Recognition of an acidic helix and its neighbouring strand by a minibinder

A valine set among aspartates and a glutamate marks one helix of the target, an L,D-transpeptidase from Clostridia. Together with a nearby strand and loops, this helix forms the site addressed by a three-helix minibinder of 63 residues.

Target sequence: MSAGILIEKSVRMLTAEDRQGKVLLRCRIALGKQPEGHKRREGDGRTPEGNYYICLKRKEGRFGPALGLSYPSAGDAAGACRDGRLDPSVLPLFEEADRLRKRPPWGTSLGGEIYLHGGGSEQDWTAGCIALNDDDMAVLFELCDVGDRVRIIP

Starting binder: MSEEELVEEAVKKVKRAARKLAKKHGMTPEEMAKRFARKYPSDELSVLRKALKRAIEEFRREQ

The predicted pose of the binder on its target:
């Protein structure tokens, strides 16, 4: 099943919809410990903002099933280059990953490994990942496929 | 895709989610599907609700 995901950071909500806009799931989420603002680098505790896609599915992780997001996007990488936070020579790797709908480089100064995962949603507790209650994450994991779009707005 | 086609696909998905989480919590899949159904009561979630109702029925037949 193909789903579009909207994450509204300000209200701590995730909505998954089919291609016709029919709501498939709506649930509460938790953000990184620094919940305001777009993630700019590894360790800043912020949750990304922007347009992403699911780049991998992990059946078992520390907090159960998880969906990996395509942070940093090519746009994130381009912005970091303009700000002097990333060597421009690596920008083509991010652009290639985005074009091919593959996992972007993780482990640069921008960080990576941003997941949708379980573990609870009562308060913002992650390093930047998006946490769901376990029941919601179990359902979401089955509804989503690699390549599904994820929009994260403030 | 028709709503019925969406519901049929969703039944397969919610059954898989229910089996996995039921195993983790030491519950039957039927009990887990009922827990999901109580969690998602909104009419806005009509596809998920219909899928869960059918999944509960199918788990009962499998017992």
């Amino acid at each position: 099943m193909s789903a579009g995901i909207l994450i509204e950071k300000s209200v701590r909500m995730l909505t998954a919809e089919d291609r016709q806009g029919k709501v498939l799931l709506r649930c509460r989420i938790a953000l990184g410990k620094q919940p305001e603002g777009h993630k700019r680098r590894e360790g800043d505790g912020r949750t990304p903002e922007g347009n992403y896609y699911i780049c991998l599915k992990r059946k078992e992780g520390r907090f159960g099933p998880a969906l990996g997001l395509s942070y940093p996007s090519a746009g994130d990488a381009a912005g970091a280059c303009r700000d002097g936070r990333l060597d421009p020579s690596v920008l083509p790797l991010f652009e290639e990953a985005d074009r091919l709908r593959k996992r972007p480089p993780w482990g640069t100064s921008l960080g990576g490994e941003i997941y949708l995962h379980g573990g609870g949603s009562e308060q913002d507790w992650t390093a930047g990942c998006i946490a769901l209650n376990d029941d919601d994450m179990a359902v979401l994991f089955e509804l989503c496929d690699v390549g599904d779009r994820v929009r994260i707005i403030p | 895709m028709s709503e019925e086609e969406l519901v049929e696909e969703a039944v397969k998905k919610v059954k898989r989610a229910a089996r996995k989480l039921a195993k983790k919590h030491g519950m039957t899949p039927e009990e887990m599907a009922k827990r999901f159904a109580r969690k998602y009561p909104s009419d806005e979630l009509s596809v998920l609700r219909k899928a869960l109702k059918r999944a509960i029925e199918e788990f009962r037949r499998e017992q």

All structures here are computed, and each change in binding reflects how a predictive model rates the variant's interface, with nothing measured. Each variant is made from, and compared with, the best design so far, called the baseline. Residues belong to the binder unless identified as the target's.

1. Introducing E9V into the binder raises its predicted affinity for the target. E9, in the first helix, lies against target M1 and hydrogen-bonds to its backbone. Valine gives up that bond but keeps the nonpolar contact, and L48 in the third helix now reaches target V139. A hydrophobic side chain may simply be a better neighbour for methionine than a carboxylate is. The variant becomes the baseline.

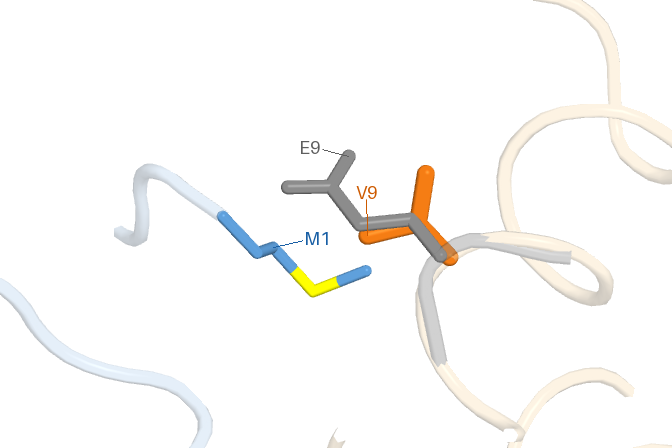
E9V beside target M1, with the old side chain gray, the new one orange and the target's residues blue, as in all the close-ups. Only one of the repeated predictions is pictured each time, with dashes for its possible hydrogen bonds; the discussion ignores those that don't recur across predictions.

2. If the binder is edited by E3Y+R16N, it is expected to bind much less strongly. Both positions lie in the first helix and supply salt bridges in the baseline, E3 to target K22 and R16 to target E142, against which it also rests. Neither new side chain is charged, and the model finds no reliable placement for the variant. Losing these ion pairs is a plausible cause, though the two replacements cannot be judged separately.

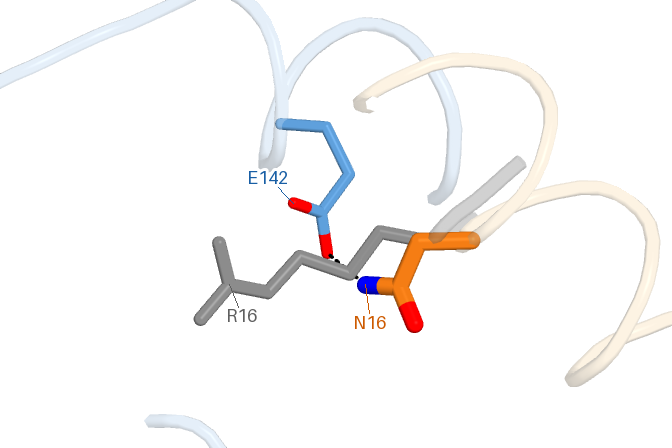
R16N and target E142.

3. The D43P change badly hurts predicted binding. Neither aspartate nor proline makes lasting contact with the target from this position, in the loop before the third helix. Elsewhere, however, L6 and S46 lose their hold on target K22 and L48 leaves target V139, while K13 gains contacts with target E142 and L143, and Y40 settles against target D136. Proline restricts the backbone and may reshape a loop whose other residues face the target.

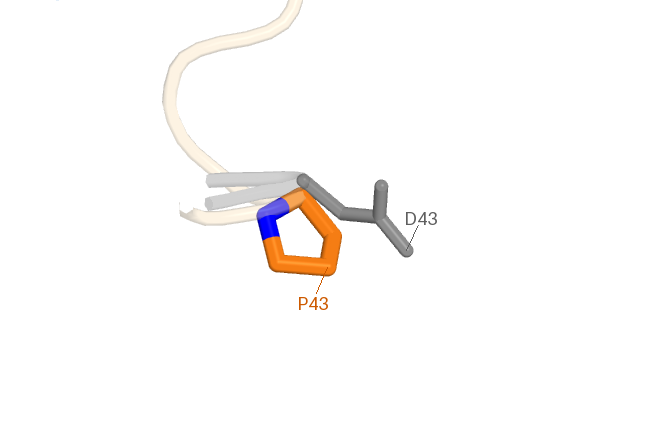
D43P, with no target residue near enough to be drawn.

4. Introduce F36W and the result is a steep decline in modelled binding. F36, in the second helix, covers target V139 and the side of target D135. With tryptophan there, the complex can no longer be modelled with confidence. The larger indole, with its polar NH, probably fits poorly in a space that accommodates a plain phenyl ring.

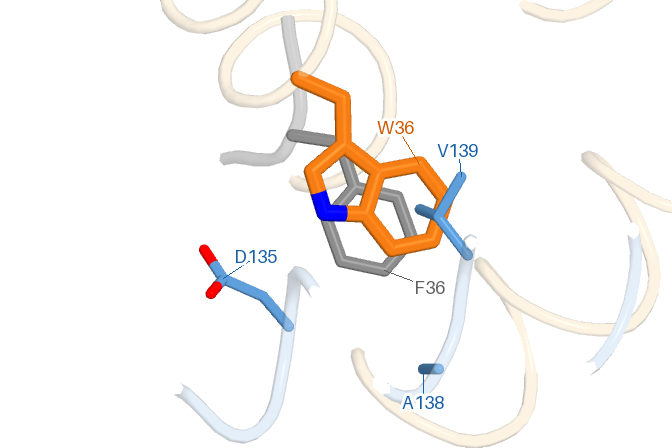
F36W with target D135, A138 and V139.

5. Introducing L45Q sharply lowers the predicted affinity. L45 extends from the loop before the third helix to meet L25 on the target strand, and the glutamine variant has no dependable binding arrangement. Glutamine is of broadly similar size but ends in a polar amide, which suggests that this spot relies on the close, nonpolar fit of one leucine against another.

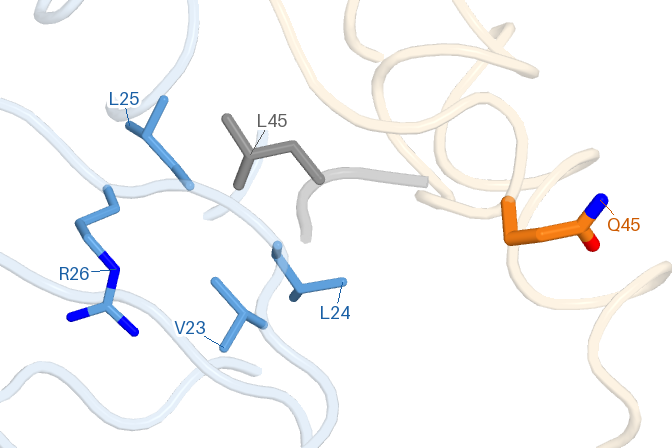
L45Q, laid onto the earlier design's pose, with target V23, L24, L25 and R26.

6. With L6E+K24E+L45G, the binder is predicted to bind far less strongly, and it shifts on the target. L6, in the first helix, lies against target D18 and K22, whereas E6 pairs with target R19. K24, at the other end of that helix, only grazes target D134, and E24 makes no steady contact. Glycine at 45 leaves nothing to meet target L25. K13 and H25 find new partners in target D145 and D135, but E3, V9 and A17 lose target K22, M1 and A138, respectively. The new polar contacts seem a poor exchange for the lost packing, although no single replacement can be blamed.

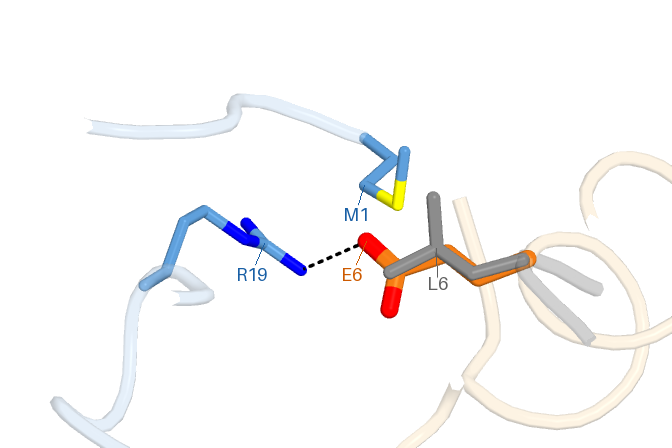
L6E with target M1 and R19, the old binder laid onto the new pose.

7. The M1W+L6R+E44D change is very damaging to computed binding. In the baseline, the binder's M1 just brushes target Q20, L6 rests on target D18 and K22, and E44 in the loop forms a salt bridge with target R26. The variant's position on the target is uncertain, so its contacts offer no explanation. Aspartate retains the charge at 44 with less reach, while the other two replacements add bulk near the binder's N terminus, and any of these could contribute.

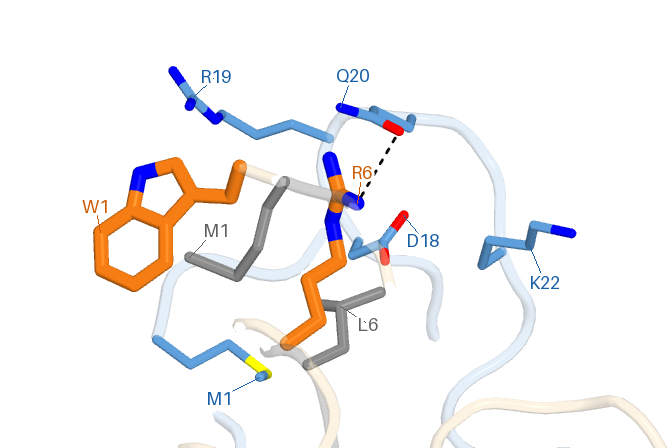
L6R and M1W with target M1, D18, R19, Q20 and K22.

8. Introduce Y40K+E44R+L45F and predicted binding falls steeply, with no trustworthy model of the complex. All three positions lie in the same loop. Y40 normally touches target L25 and hydrogen-bonds to target D136, E44 pairs with target R26, and L45 also meets target L25. The replacements remove the tyrosine ring, put a positive charge opposite an arginine and enlarge the leucine. Each is a credible liability, but their shares are unknown.

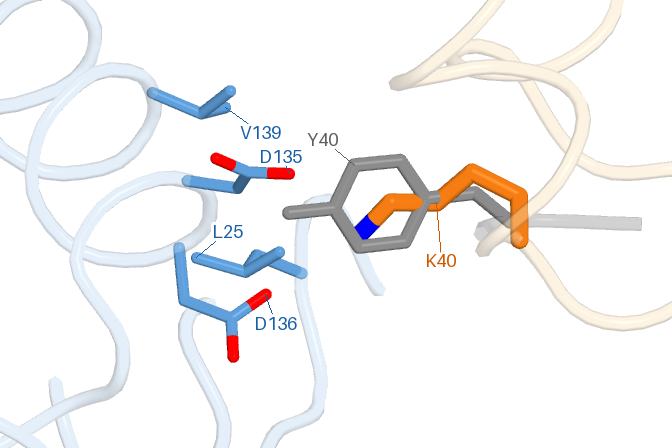
Y40K, laid onto the earlier design's pose, with target L25, D135, D136 and V139.

9. Introducing K15R+K20R+A37L raises the predicted affinity. K20, in the first helix, pairs with target E142 in the starting design, but in the baseline it merely skims target K59 and E60. R20 restores the salt bridge, perhaps helped by the reach and broad hydrogen-bonding edge of its guanidinium group. K13 also gains a hydrogen bond to the backbone of target E142 and contact with target L143, while L48 withdraws from target V139. Positions 15 and 37, in the first and second helices, stay clear of the target before and after. R20 offers the most direct explanation, though it is not tested alone, and all three replacements enter the baseline.

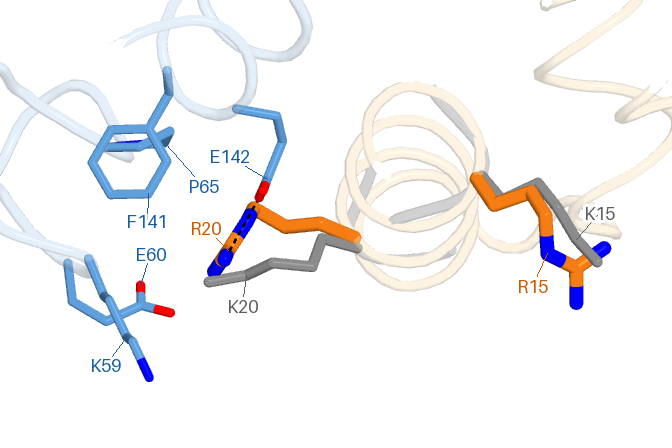
K20R and K15R with target K59, E60, P65, F141 and E142.

10. If the binder is edited by R16H+L48V, it is expected to bind much more weakly, and it takes up no convincing position on the target. Histidine is shorter than arginine and mostly uncharged, making it a poor substitute in the salt bridge from R16 to target E142. L48 lies at the fringe of target L24, L25 and V139, where valine could leave a gap. This is the second steep loss to involve R16, but again another replacement accompanies it.

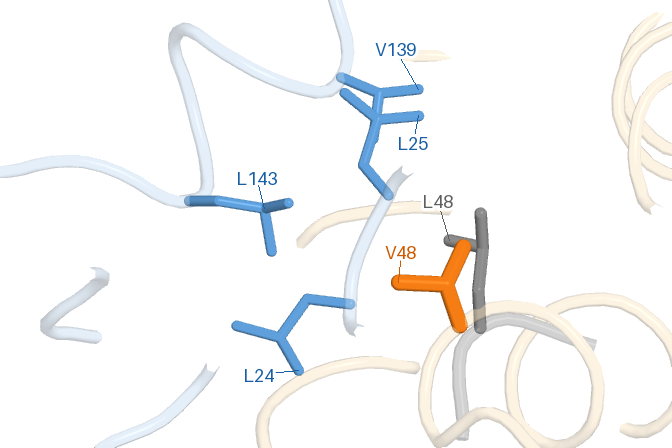
L48V with target L24, L25, V139 and L143.

11. The F36Y change greatly hurts predicted binding. Tyrosine keeps the contacts of phenylalanine with target D135 and V139, and it adds a hydrogen bond to target D136. Around it, R35 loses its salt bridge with target D135 as K39 gains one, R20 picks up target E60, and E44 and V47 lose contact with target V23 and L24. Taken with F36W, this suggests that the position tolerates little added bulk or polarity, even when a new hydrogen bond forms.

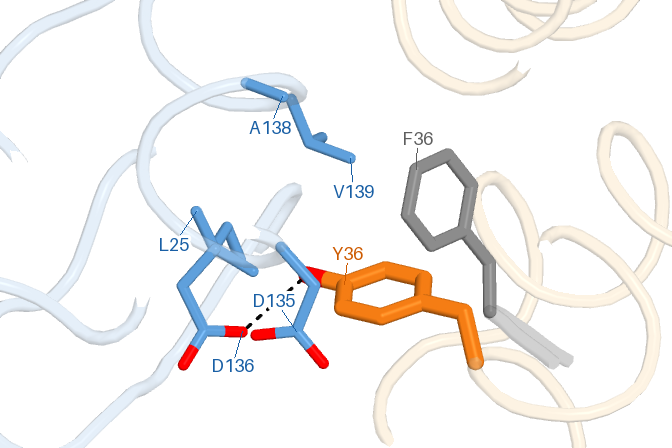
F36Y with target L25, D135, D136, A138 and V139.

12. Introduce R35E+E44M and modelled binding declines. R35, in the second helix, forms a salt bridge with target D135, whereas E35 carries the same charge as that aspartate and makes no lasting contact. M44 lies along target V23 and R26 but cannot pair with the arginine as E44 does. K39 takes up a salt bridge with target D135, and L21 slips off target A138. The forfeited ion pairs probably account for the decline, in unknown proportions.

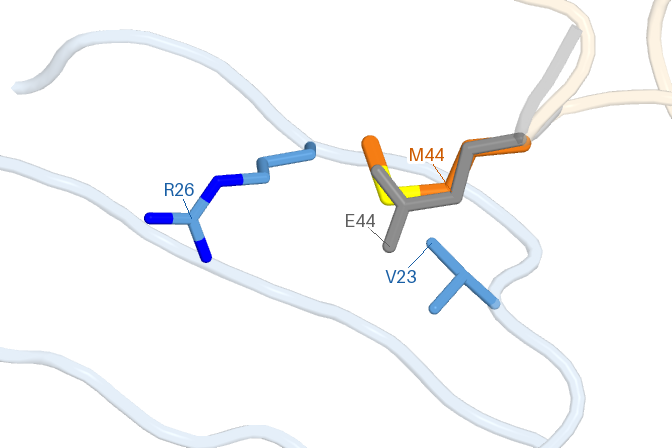
E44M with target V23 and R26.

13. Introducing L6R+F59Y lowers the predicted affinity. R6 stays against target D18 and forms a salt bridge with it, but it lacks the leucine's contact with target K22. Position 59, in the third helix, is away from the target with either ring, and elsewhere Y40 gains contact with target V139. An exposed ion pair may be worth less here than the leucine's packing, although an indirect effect of F59Y cannot be excluded.

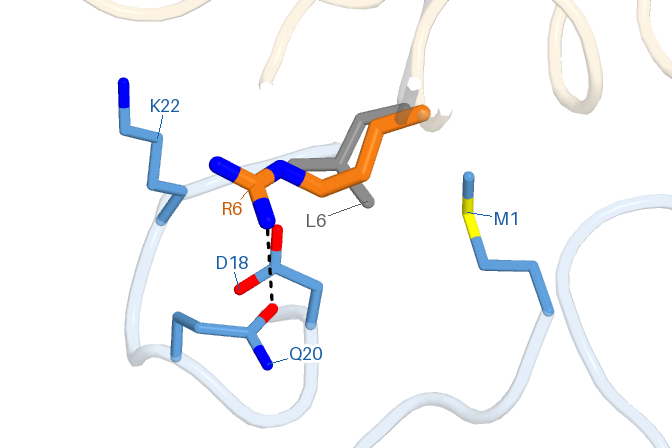
L6R with target M1, D18, Q20 and K22.

14. With A17D+L45M, the binder is predicted to bind far less strongly, and its placement becomes unreliable. A17, in the first helix, sits directly against target A138 and V139. Aspartate would press a charge into this nonpolar patch on an already acidic helix. Methionine keeps position 45 hydrophobic but changes the shape presented to target V23 and L25. A17D is the more obvious chemical mismatch, yet every variant that replaces L45 has also fared badly.

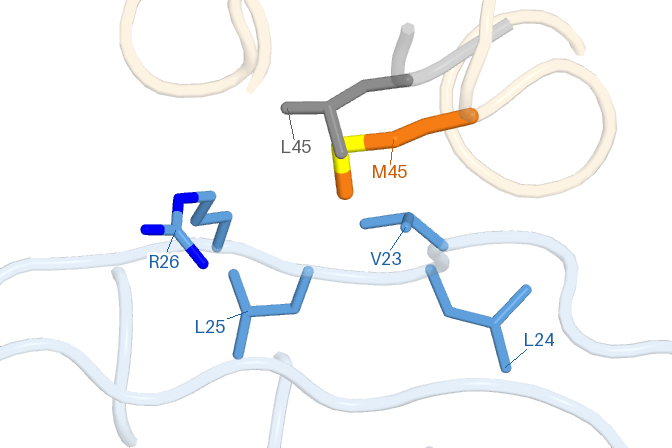
L45M with target V23, L24, L25 and R26.

15. The A10V+P41R change helps predicted binding. In the first helix, A10 only grazes target M1, and V10 lightly touches target L24 and L143. Position 41, in the loop, has no steady contact as either proline or arginine. Elsewhere, L6 gains target L24, Y40 gains target V139, and E44 moves from target V23 to lie along target R26, while E3 loses its salt bridge with target K22. Better filling by valine or a freer loop could explain this resettling, but the direct contacts do not decide between them. Both replacements join the baseline.

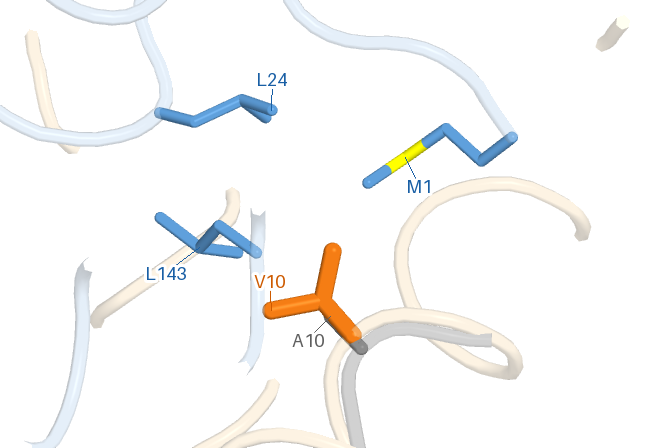
A10V with target M1, L24 and L143.

16. Introduce R15K and there is essentially no shift in predicted binding. Neither basic side chain engages the target from this first-helix position, and the one contact lost is that of R20 with target F141. This reversal suggests that K15R contributed little to the gain in variant 9. The baseline keeps R15.

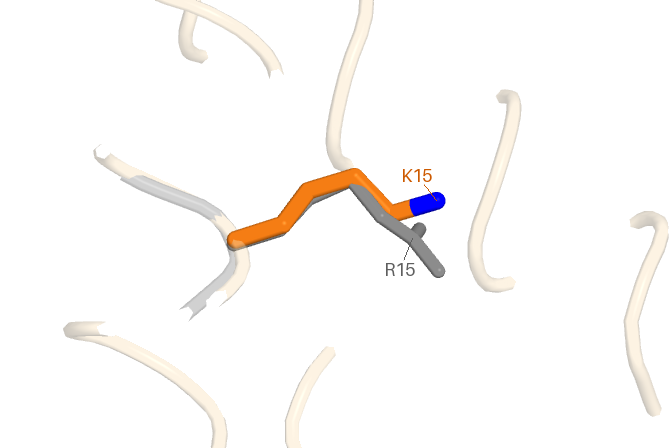
R15K, with no target residue near enough to be drawn.

The best design overall is variant 15, which carries E9V+A10V+K15R+K20R+A37L+P41R. It is predicted to bind far better than the starting binder, and its interface is modelled with confidence.

Final binder: MSEEELVEVVVKKVRRAARRLAKKHGMTPEEMAKRFLRKYRSDELSVLRKALKRAIEEFRREQ

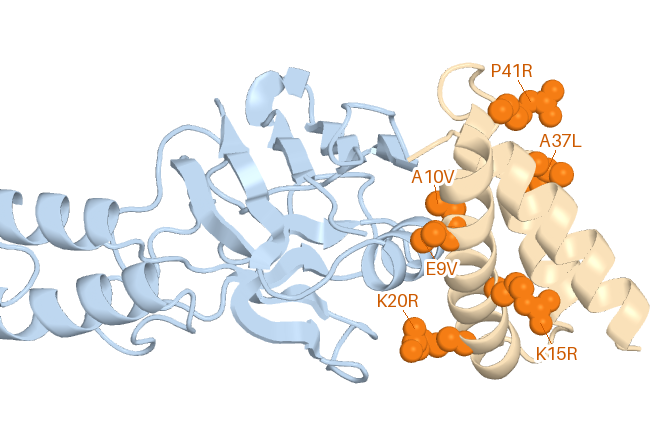
The final complex, with the target pale blue, the binder pale orange and the side chains that differ from the start shown as orange spheres.

For this target, the predictions favor closely fitted nonpolar side chains bordered by complementary charges. At the centre, small A17 and the unsubstituted ring of F36 cover target V139, with L21 beside target A138 and D135. Y40 spans target L25 and V139 while hydrogen-bonding to target D136. Along the strand and its adjoining loops, the preferred designs have leucine at 45 against target L25, leucine at 6 near target L24, and valine at 9 against target M1. Of these, the preferences at 9, 36 and 45 rest on single replacements and are the best supported.

The target's acidic helix is met by long basic side chains: K13, R16 and R20 around target E142, K24 at target D134, R35 at target D135 and K39 at target D136. The strand side presents positive charge, with E44 pairing with target R26, and S46 and V47 engaging target K22. The predictions disfavor larger or more polar rings at 36, a polar side chain at 45 and proline at 43. Less directly, they argue against charge at 6 or 17 and against removing the salt bridges at 16, 35 and 44. A new hydrogen bond or ion pair is no assurance of better predicted binding when existing packing is lost along with it.